Q: What surface does this nanobody cover on its target, a DUF2750 domain-containing protein from Oceanospirillaceae?

The target sequence is MRFTPYDEEYAAVPELRGAELLDYFLLRAFETEEVWSLREGKDWMIRDASEHRVMSLWPYKRYASDAALDIWQSGRPDAVALEYFLEDIIPELIADNILFDVMPRNGETGFLISPQKLASIFEGMMDAGEYRLDG

The starting nanobody is DVQLVESGGGLVQPGGSLRLSCAASESISNINLLAWYRQGPGEQRELVAVIFSKGGAFYADSVKGRFTISRDNAKNMVYLLMSNLRPEDTAVYYCNRVYRGPWGQGTQVTVSS

The two are predicted to dock like this:
């Protein structure tokens, strides 16, 4: 089980766009069984983005740390187990109409997805192993 | 659904080369991420190489510098060029969309003197 990106992997991430960012996150978060985000004090960092509130997600600490050093300096990288994320965190966020920003990097927005949709994707991966983003 | 069929495996001596092919039943232009996996005897299936829709790629450390993944969207093909093969590369190799079923039958690569 790997908890840091390979060197070539890390170098390639800035070129990922759109659904590639989600696919990459799913690949690595399912393997590590953990999800990274940023905390502000005891709470998860939730940001305003136009008409939405967003919580950032990464599959590795390194990406969360990169983001904190740049524009989210009040944020502290922290992880949760994937099971806890799906069972406890996602249900609380649904009521608040919070979207996930998956793999933001280099100051750019990642892939925006609802907690309901992300949970559905992970459930499909665990049950049948089949999922299509555009299907 | 897109069906992915692996071929090109075989028996090869250490230091040898093989090119694996993965033929898709439909267009792969809309598939963002394609990958090669392998599973050795009594082992879990492991990721070997990933290629993104625009041609970026990354590799497991165990194969870095020896394997090259590529894709040809016009021909609906994904390739894995394997060189300087070692006995520990012996496995069934699978082509798939990022951990999504169904898995094909794979293609056997055996590296033995």
């Amino acid at each position: 089980m790997r908890f840091t990106p390979y060197d070539e992997e890390y170098a390639a991430v800035p070129e990922l766009r759109g659904a590639e960012l989600l696919d990459y996150f799913l690949l690595r978060a399912f393997e590590t069984e953990e999800v990274w985000s940023l905390r502000e004090g005891k709470d998860w960092m939730i940001r305003d983005a136009s008409e939405h509130r967003v919580m950032s997600l990464w599959p590795y600490k390194r990406y969360a740390s990169d983001a904190a050093l740049d524009i989210w300096q009040s944020g502290r990288p922290d992880a949760v187990a994937l099971e806890y994320f799906l069972e406890d965190i996602i249900p609380e966020l649904i009521a608040d109409n919070i979207l996930f920003d998956v793999m933001p990097r280099n100051g750019e927005t990642g892939f925006l997805i609802s907690p309901q949709k992300l949970a559905s994707i992970f459930e499909g991966m665990m049950d049948a192993g089949e999922y299509r983003l555009d299907g | 659904d897109v069906q992915l069929v692996e071929s090109g495996g075989g028996l090869v001596q250490p230091g040898g080369s093989l090119r694996l092919s993965c033929a898709a039943s439909e267009s792969i232009s809309n598939i963002n991420l394609l990958a090669w996996y392998r599973q050795g005897p009594g082992e879990q299936r492991e990721l070997v190489a990933v290629i993104f829709s625009k041609g970026g790629a990354f590799y497991a450390d165990s194969v870095k510098g020896r394997f090259t993944i590529s894709r040809d969207n016009a021909k609906n093909m994904v390739y894995l060029l394997m060189s300087n093969l070692r006995p520990e590369d012996t496995a069934v190799y699978y082509c798939n969309r990022v951990y999504r079923g169904p898995w094909g039958q794979g293609t056997q690569v055996t590296v033995s003197s």

A: It covers a largely helical, acidic surface near the target's N-terminus. There the target's E8, E9, E20 and D23 lie among the nonpolar and aromatic side chains of Y6, L16, A19, Y24, L27 and F30. All structures and effects here come from computation, with no experimental measurement behind them. Numbering is sequential along each chain and follows no antibody scheme.

Q: Which binder residues meet that surface at the start?

A: In CDR1, N32 rests on the target's A19 and E20, and L33 on D23. In CDR2, F52 meets L16, S53 hydrogen-bonds to E20, and F58 lies against Y6, E8, E9 and Y24. In CDR3, V98 touches L27, Y99 touches F30, and R100 forms a salt bridge with D23. The framework adds L47 against L27, A60 and D61 against Y6, K64 against E8, and a salt bridge from D61 to R2. Each mutant is compared with the parent sequence, meaning the best design up to that point.

Q: Is the predicted effect of N32Y on affinity positive, negative, or null?

A: Negative. The binder's N32, in CDR1, fits against the target's A19 and E20, and with tyrosine the model finds no reliable binding pose. The ring may be too bulky so close to the helix. The parent sequence stays.

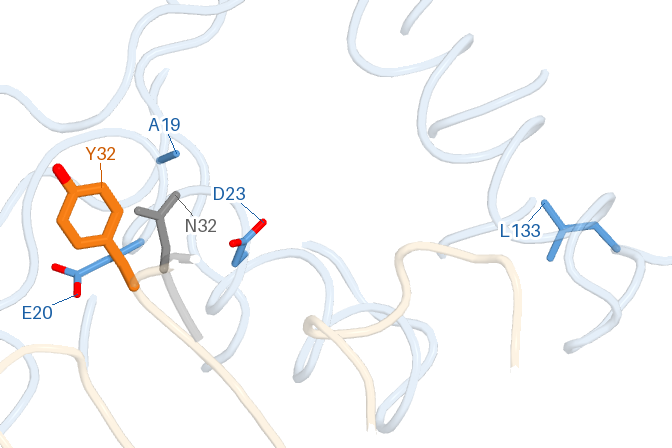
N32Y beside the target's A19, E20 and D23, with the old side chain in gray, the new one in orange and target residues in blue. Throughout, dashed lines are the polar contacts of just the one model drawn; the text follows the consensus of the predictions, so the two can differ.

Q: Is N30S expected to leave the nanobody binding better or worse than the parent sequence?

A: Neither; predicted binding looks about equal. At this CDR1 position, neither asparagine nor serine keeps a steady hold on the target, which may be why swapping small polar side chains matters little. The binder's Y99 picks up the target's L26 and M125 without a clear benefit, and the mutation is not kept.

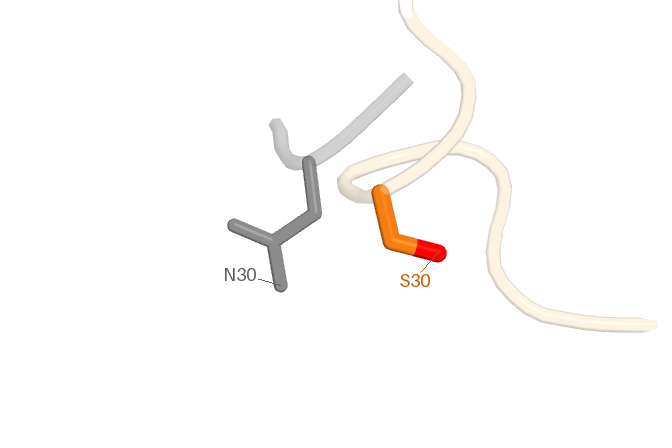
N30S, with no target residue near enough to be drawn.

Q: Could L33N strengthen binding to the target?

A: No, it is predicted to reduce binding greatly. The CDR1 leucine lies against the target's D23, whereas the asparagine mutant cannot be placed with confidence. Asparagine is not much smaller but is polar, so the site probably needs leucine's nonpolar surface. L33 stays.

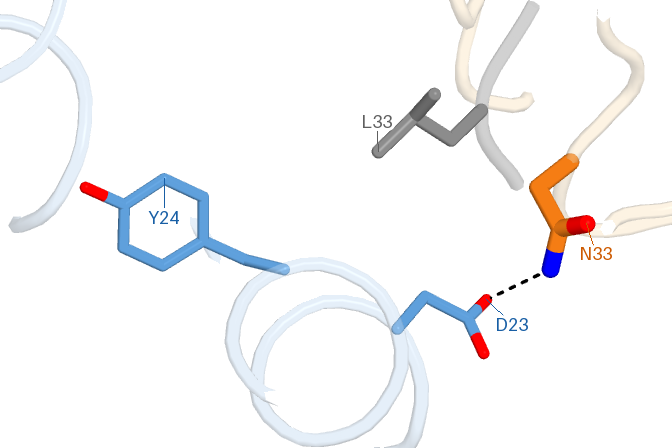
L33N with the target's D23 and Y24.

Q: Would you estimate that P102H improves, impairs, or maintains binding?

A: It likely impairs binding, according to the model, and is dropped. The binder's P102, in CDR3, has no steady target contact, and the mutant has no dependable pose, so contacts do not explain the loss. Proline's rigidity may help shape the loop.

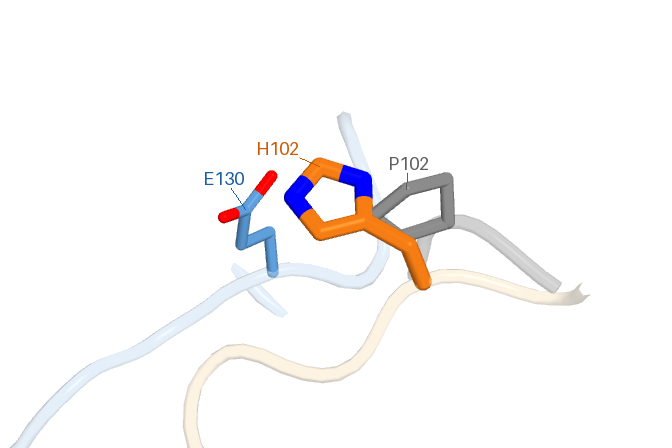
P102H overlaid on the parent's pose, near the target's E130.

Q: How would you classify the mutant with L33K and F52R: affinity-enhancing, affinity-reducing, or neutral?

A: Strongly affinity-reducing in the prediction. In the parent, L33 of CDR1 touches the target's D23 and F52 of CDR2 touches L16; the mutant has no convincing bound arrangement. Positive charges might seem suited to an acidic surface, but here they replace nonpolar packing that they probably cannot supply. Their separate effects are unknown, and neither is kept.

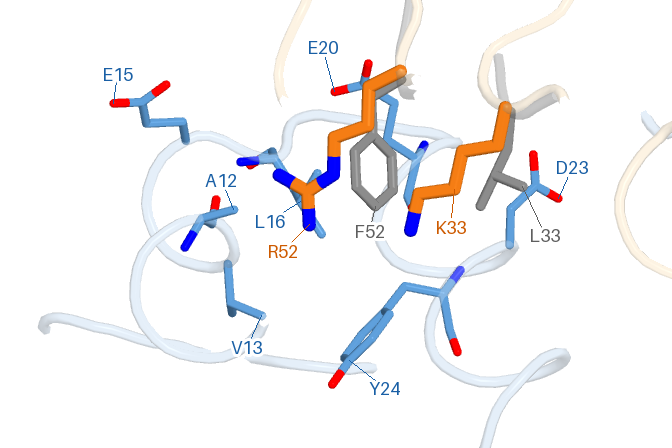
L33K and F52R overlaid on the parent's pose, with target residues including L16, E20, D23 and Y24.

Q: With Y99K, is predicted binding increased, decreased, or unchanged?

A: Decreased. The binder's Y99, in CDR3, leans on the target's F30, and with lysine the pose becomes uncertain. A flexible, charged chain is plausibly a poor substitute for one aromatic ring against another. Tyrosine stays.

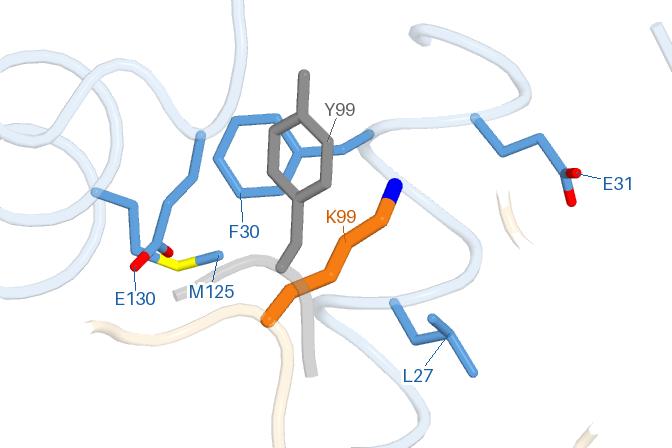
Y99K with target residues including L27, F30, E31 and M125.

Q: Is the computed effect of L33D on affinity positive, negative, or null?

A: Negative, by a large margin, so the parent sequence stands. Leucine's contact with the target's D23 gives way to a complex with no trustworthy pose. Aspartate may be repelled by D23, but neutral asparagine also fares very badly, so loss of the nonpolar side chain is the likelier common cause.

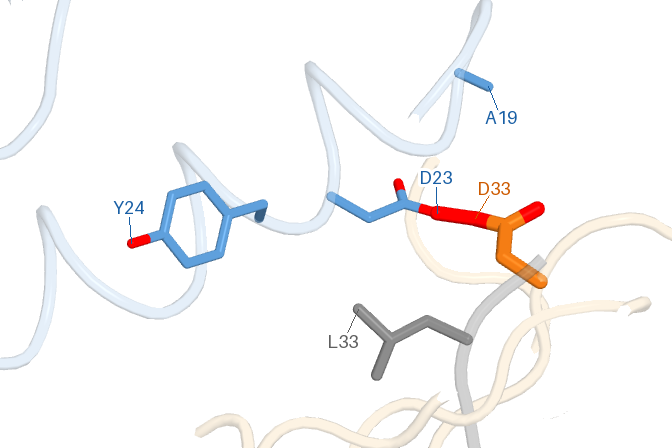
L33D with the target's A19, D23 and Y24.

Q: Do Y59V and G101S together leave the nanobody binding better or worse than the parent sequence?

A: Far better, as modelled, and this mutant becomes the parent sequence. In CDR3, G101 has no steady contact, while serine reaches the target's A128. In CDR2, position 59 only grazes the target's Y6 and E8, as either tyrosine or valine. Elsewhere the binder's F52 gains the target's Y24, and its V98 and Y99 gain M125, although its K64 loses E8. The broader packing may account for the improvement, but neither mutation can be credited alone.

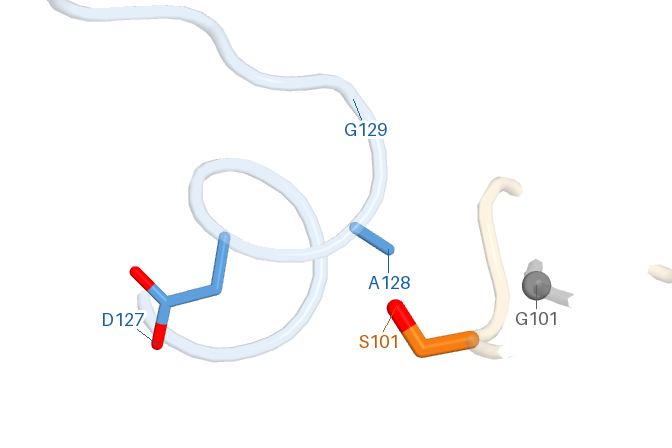
G101S with the target's D127, A128 and G129.

Q: Could A57S combined with V59Y boost binding?

A: No, the pair is predicted to reduce it sharply. Both CDR2 positions stay at the fringe before and after, with 57 brushing the target's E8 and 59 brushing Y6 and E8. The losses are elsewhere: the binder's S53 gives up its backbone hydrogen bond to E20, V98 leaves M125, and Y99 leaves L27. This hints that valine at 59 helps indirectly, but A57S could also be responsible. Neither mutation is carried forward.

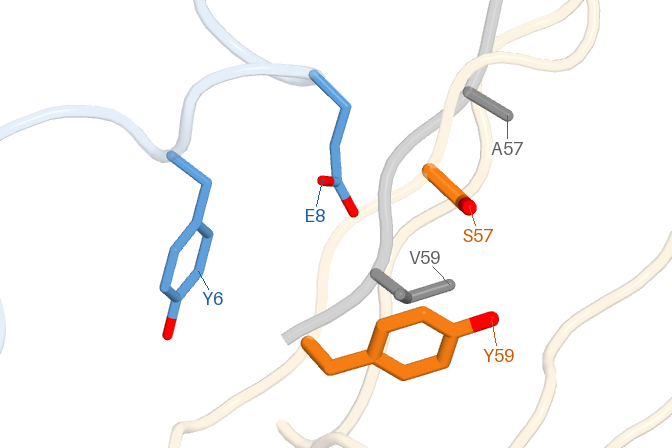
A57S and V59Y with the target's Y6 and E8.

Q: What is your estimate for V98I: does it improve, impair, or maintain binding?

A: It is expected to impair binding severely. In the parent, V98 of CDR3 sits among the target's D23, L26, L27 and M125. Isoleucine keeps only D23 and L27, and the pose shifts. The binder's L33 moves from D23 to L16, its F52 loses Y24, and its S53 loses the backbone hydrogen bond to E20. New contacts from the binder's N32 backbone to E20 and from K54 to E15 do not compensate. There seems to be no room for the extra carbon, and the mutation is dropped.

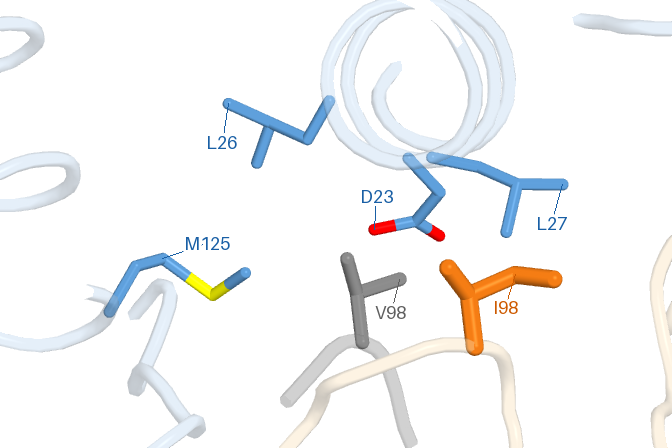
V98I with the target's D23, L26, L27 and M125.

Q: Is the V98L mutant affinity-enhancing, affinity-reducing, or neutral?

A: Affinity-reducing, with a large predicted loss. Leucine retains only the target's L27 from valine's contacts. The binder's N32 gains packing and a hydrogen bond with D23, but its L47 comes off L27 and its W103 loses a hydrogen bond to the backbone of A128. As with isoleucine, added bulk appears to keep the binder from seating well. The parent sequence is unchanged.

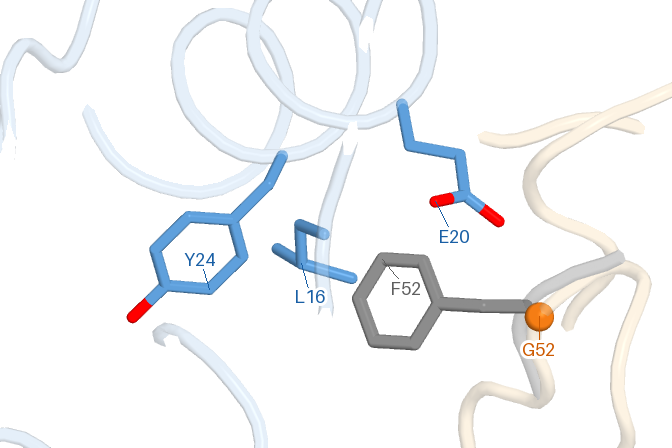
V98L with the target's D23, L26, L27 and M125.

Q: Would you classify binding with V98G as increased, decreased, or unchanged?

A: Increased in the prediction, and V98G joins the parent sequence. Glycine only skims the target's L27 and M125, so the gain seems to arise elsewhere. The binder's N32 now packs against and hydrogen-bonds to D23, and its K54 gains a backbone hydrogen bond to E20. Its Y99 loses M125, and its W103 loses the bond to A128. Removing the side chain may let the loops settle more comfortably against the target, which fits the poor showing of both larger residues. The N32 bond cannot be the whole explanation, since V98L gains it too.

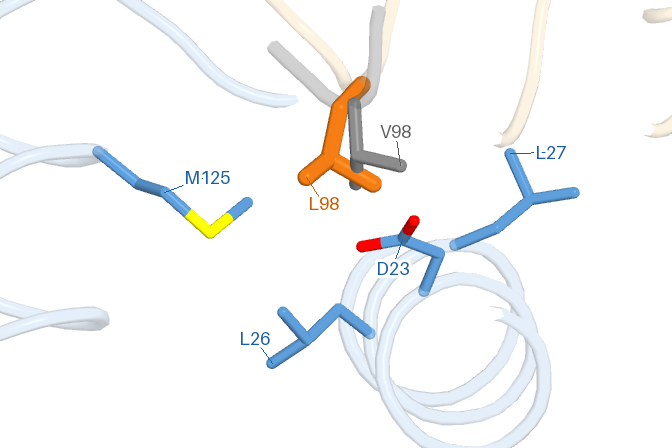
V98G with the target's D23, L26, L27 and M125.

Q: Is the modelled effect of K54N on affinity positive, negative, or null?

A: Null. Both residues at this CDR2 position lie against the target's E20 and make a backbone hydrogen bond to it.

Q: Before going on, does that account follow the mutants in order?

A: No: one mutant belongs between V98I and V98L, made on the parent that carries Y59V and G101S.

Q: With that mutant, F52G plus S101F, is predicted binding better or worse?

A: Far worse, and neither mutation is kept. The binder's F52 covers the target's L16, E20 and Y24, and its S101 touches A128; the mutant has no reliable pose. Glycine removes a broad aromatic contact while phenylalanine may crowd CDR3, and the two effects cannot be separated.

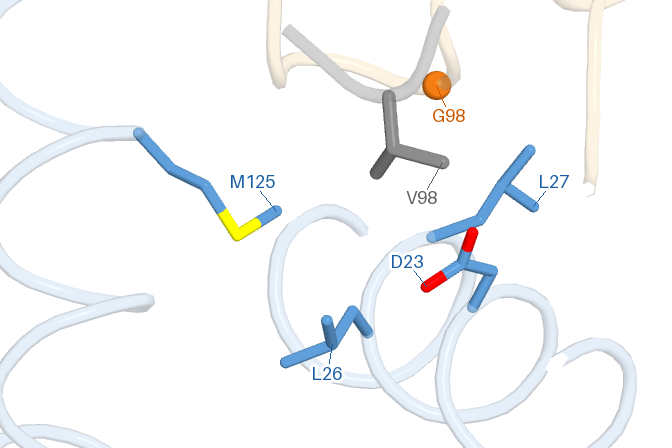
V98G with the target's D23, L26, L27 and M125.

Q: Returning to K54N, what changes at the interface?

A: Asparagine adds a hydrogen bond to the backbone of the target's E15. Meanwhile the binder's F52 loses E20, its S53 loses the backbone bond to E20, and its D61 loses a bond to the backbone of D7. These changes appear to cancel, and K54 stays.

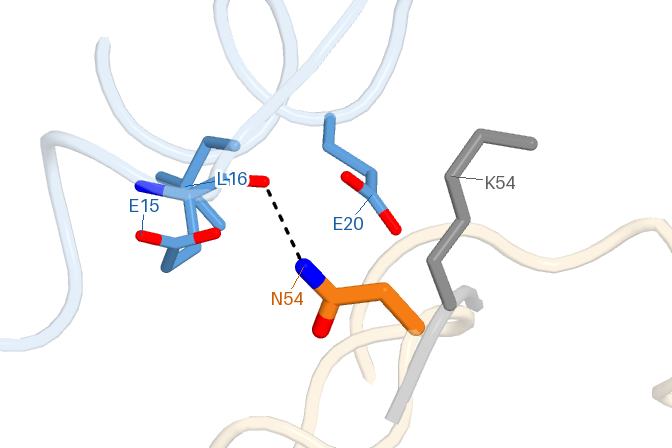
K54N with the target's E15, L16 and E20.

Q: Could L33D with P102W boost binding?

A: No, the pair is predicted to reduce it greatly. The parent's L33 nestles against the target's D23, Y24 and L27, while its P102 just brushes R132; the mutant cannot be docked with confidence. L33D alone is very damaging in the starting design and may suffice here, leaving tryptophan's effect unknown. Neither is kept.

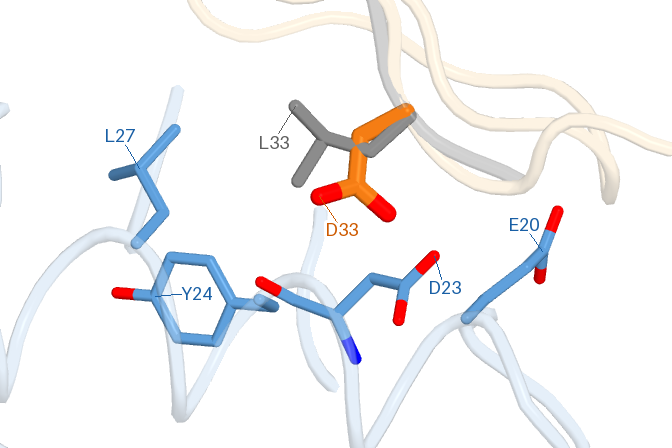
L33D overlaid on the parent's pose, with the target's E20, D23, Y24 and L27.

Q: Which design is best overall?

A: The one carrying Y59V, V98G and G101S. It is predicted to bind far better than the start, with a confidently modelled interface.

Its sequence is DVQLVESGGGLVQPGGSLRLSCAASESISNINLLAWYRQGPGEQRELVAVIFSKGGAFVADSVKGRFTISRDNAKNMVYLLMSNLRPEDTAVYYCNRGYRSPWGQGTQVTVSS

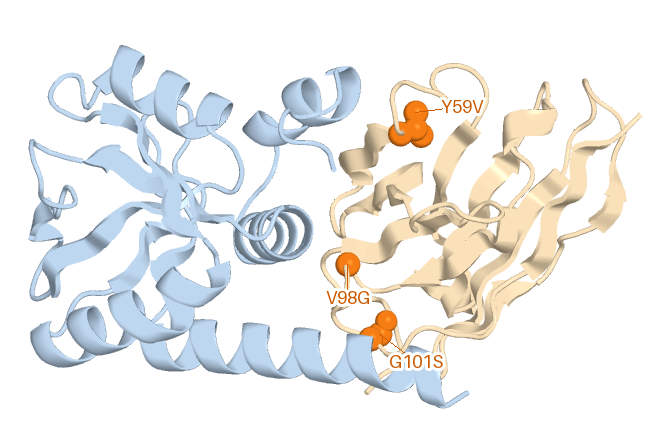
The whole final complex, with the target pale blue, the binder pale orange and the side chains that differ from the start as orange spheres.

Q: What does this target want from a binder?

A: The predictions favor nonpolar packing bordered by polar contacts to the acidic residues. The packing comes from the binder's L33 on D23, Y24 and L27, and from its aromatics: F52 on L16 and Y24, F58 on Y6 and Y24, and Y99 on L27 and F30. Around them, the binder's N32 and R100 engage D23, its S53 and K54 hydrogen-bond to E20, and its S101 and W103 make backbone hydrogen bonds with R132. Valine at 59 and serine at 101 are favored as a pair, as is glycine at 98. The predictions argue against side chains larger than valine at 98, polar or charged residues at 33, tyrosine at 32, lysine at 99 and histidine at 102, and against trading the packing at 33 and 52 for positive charge.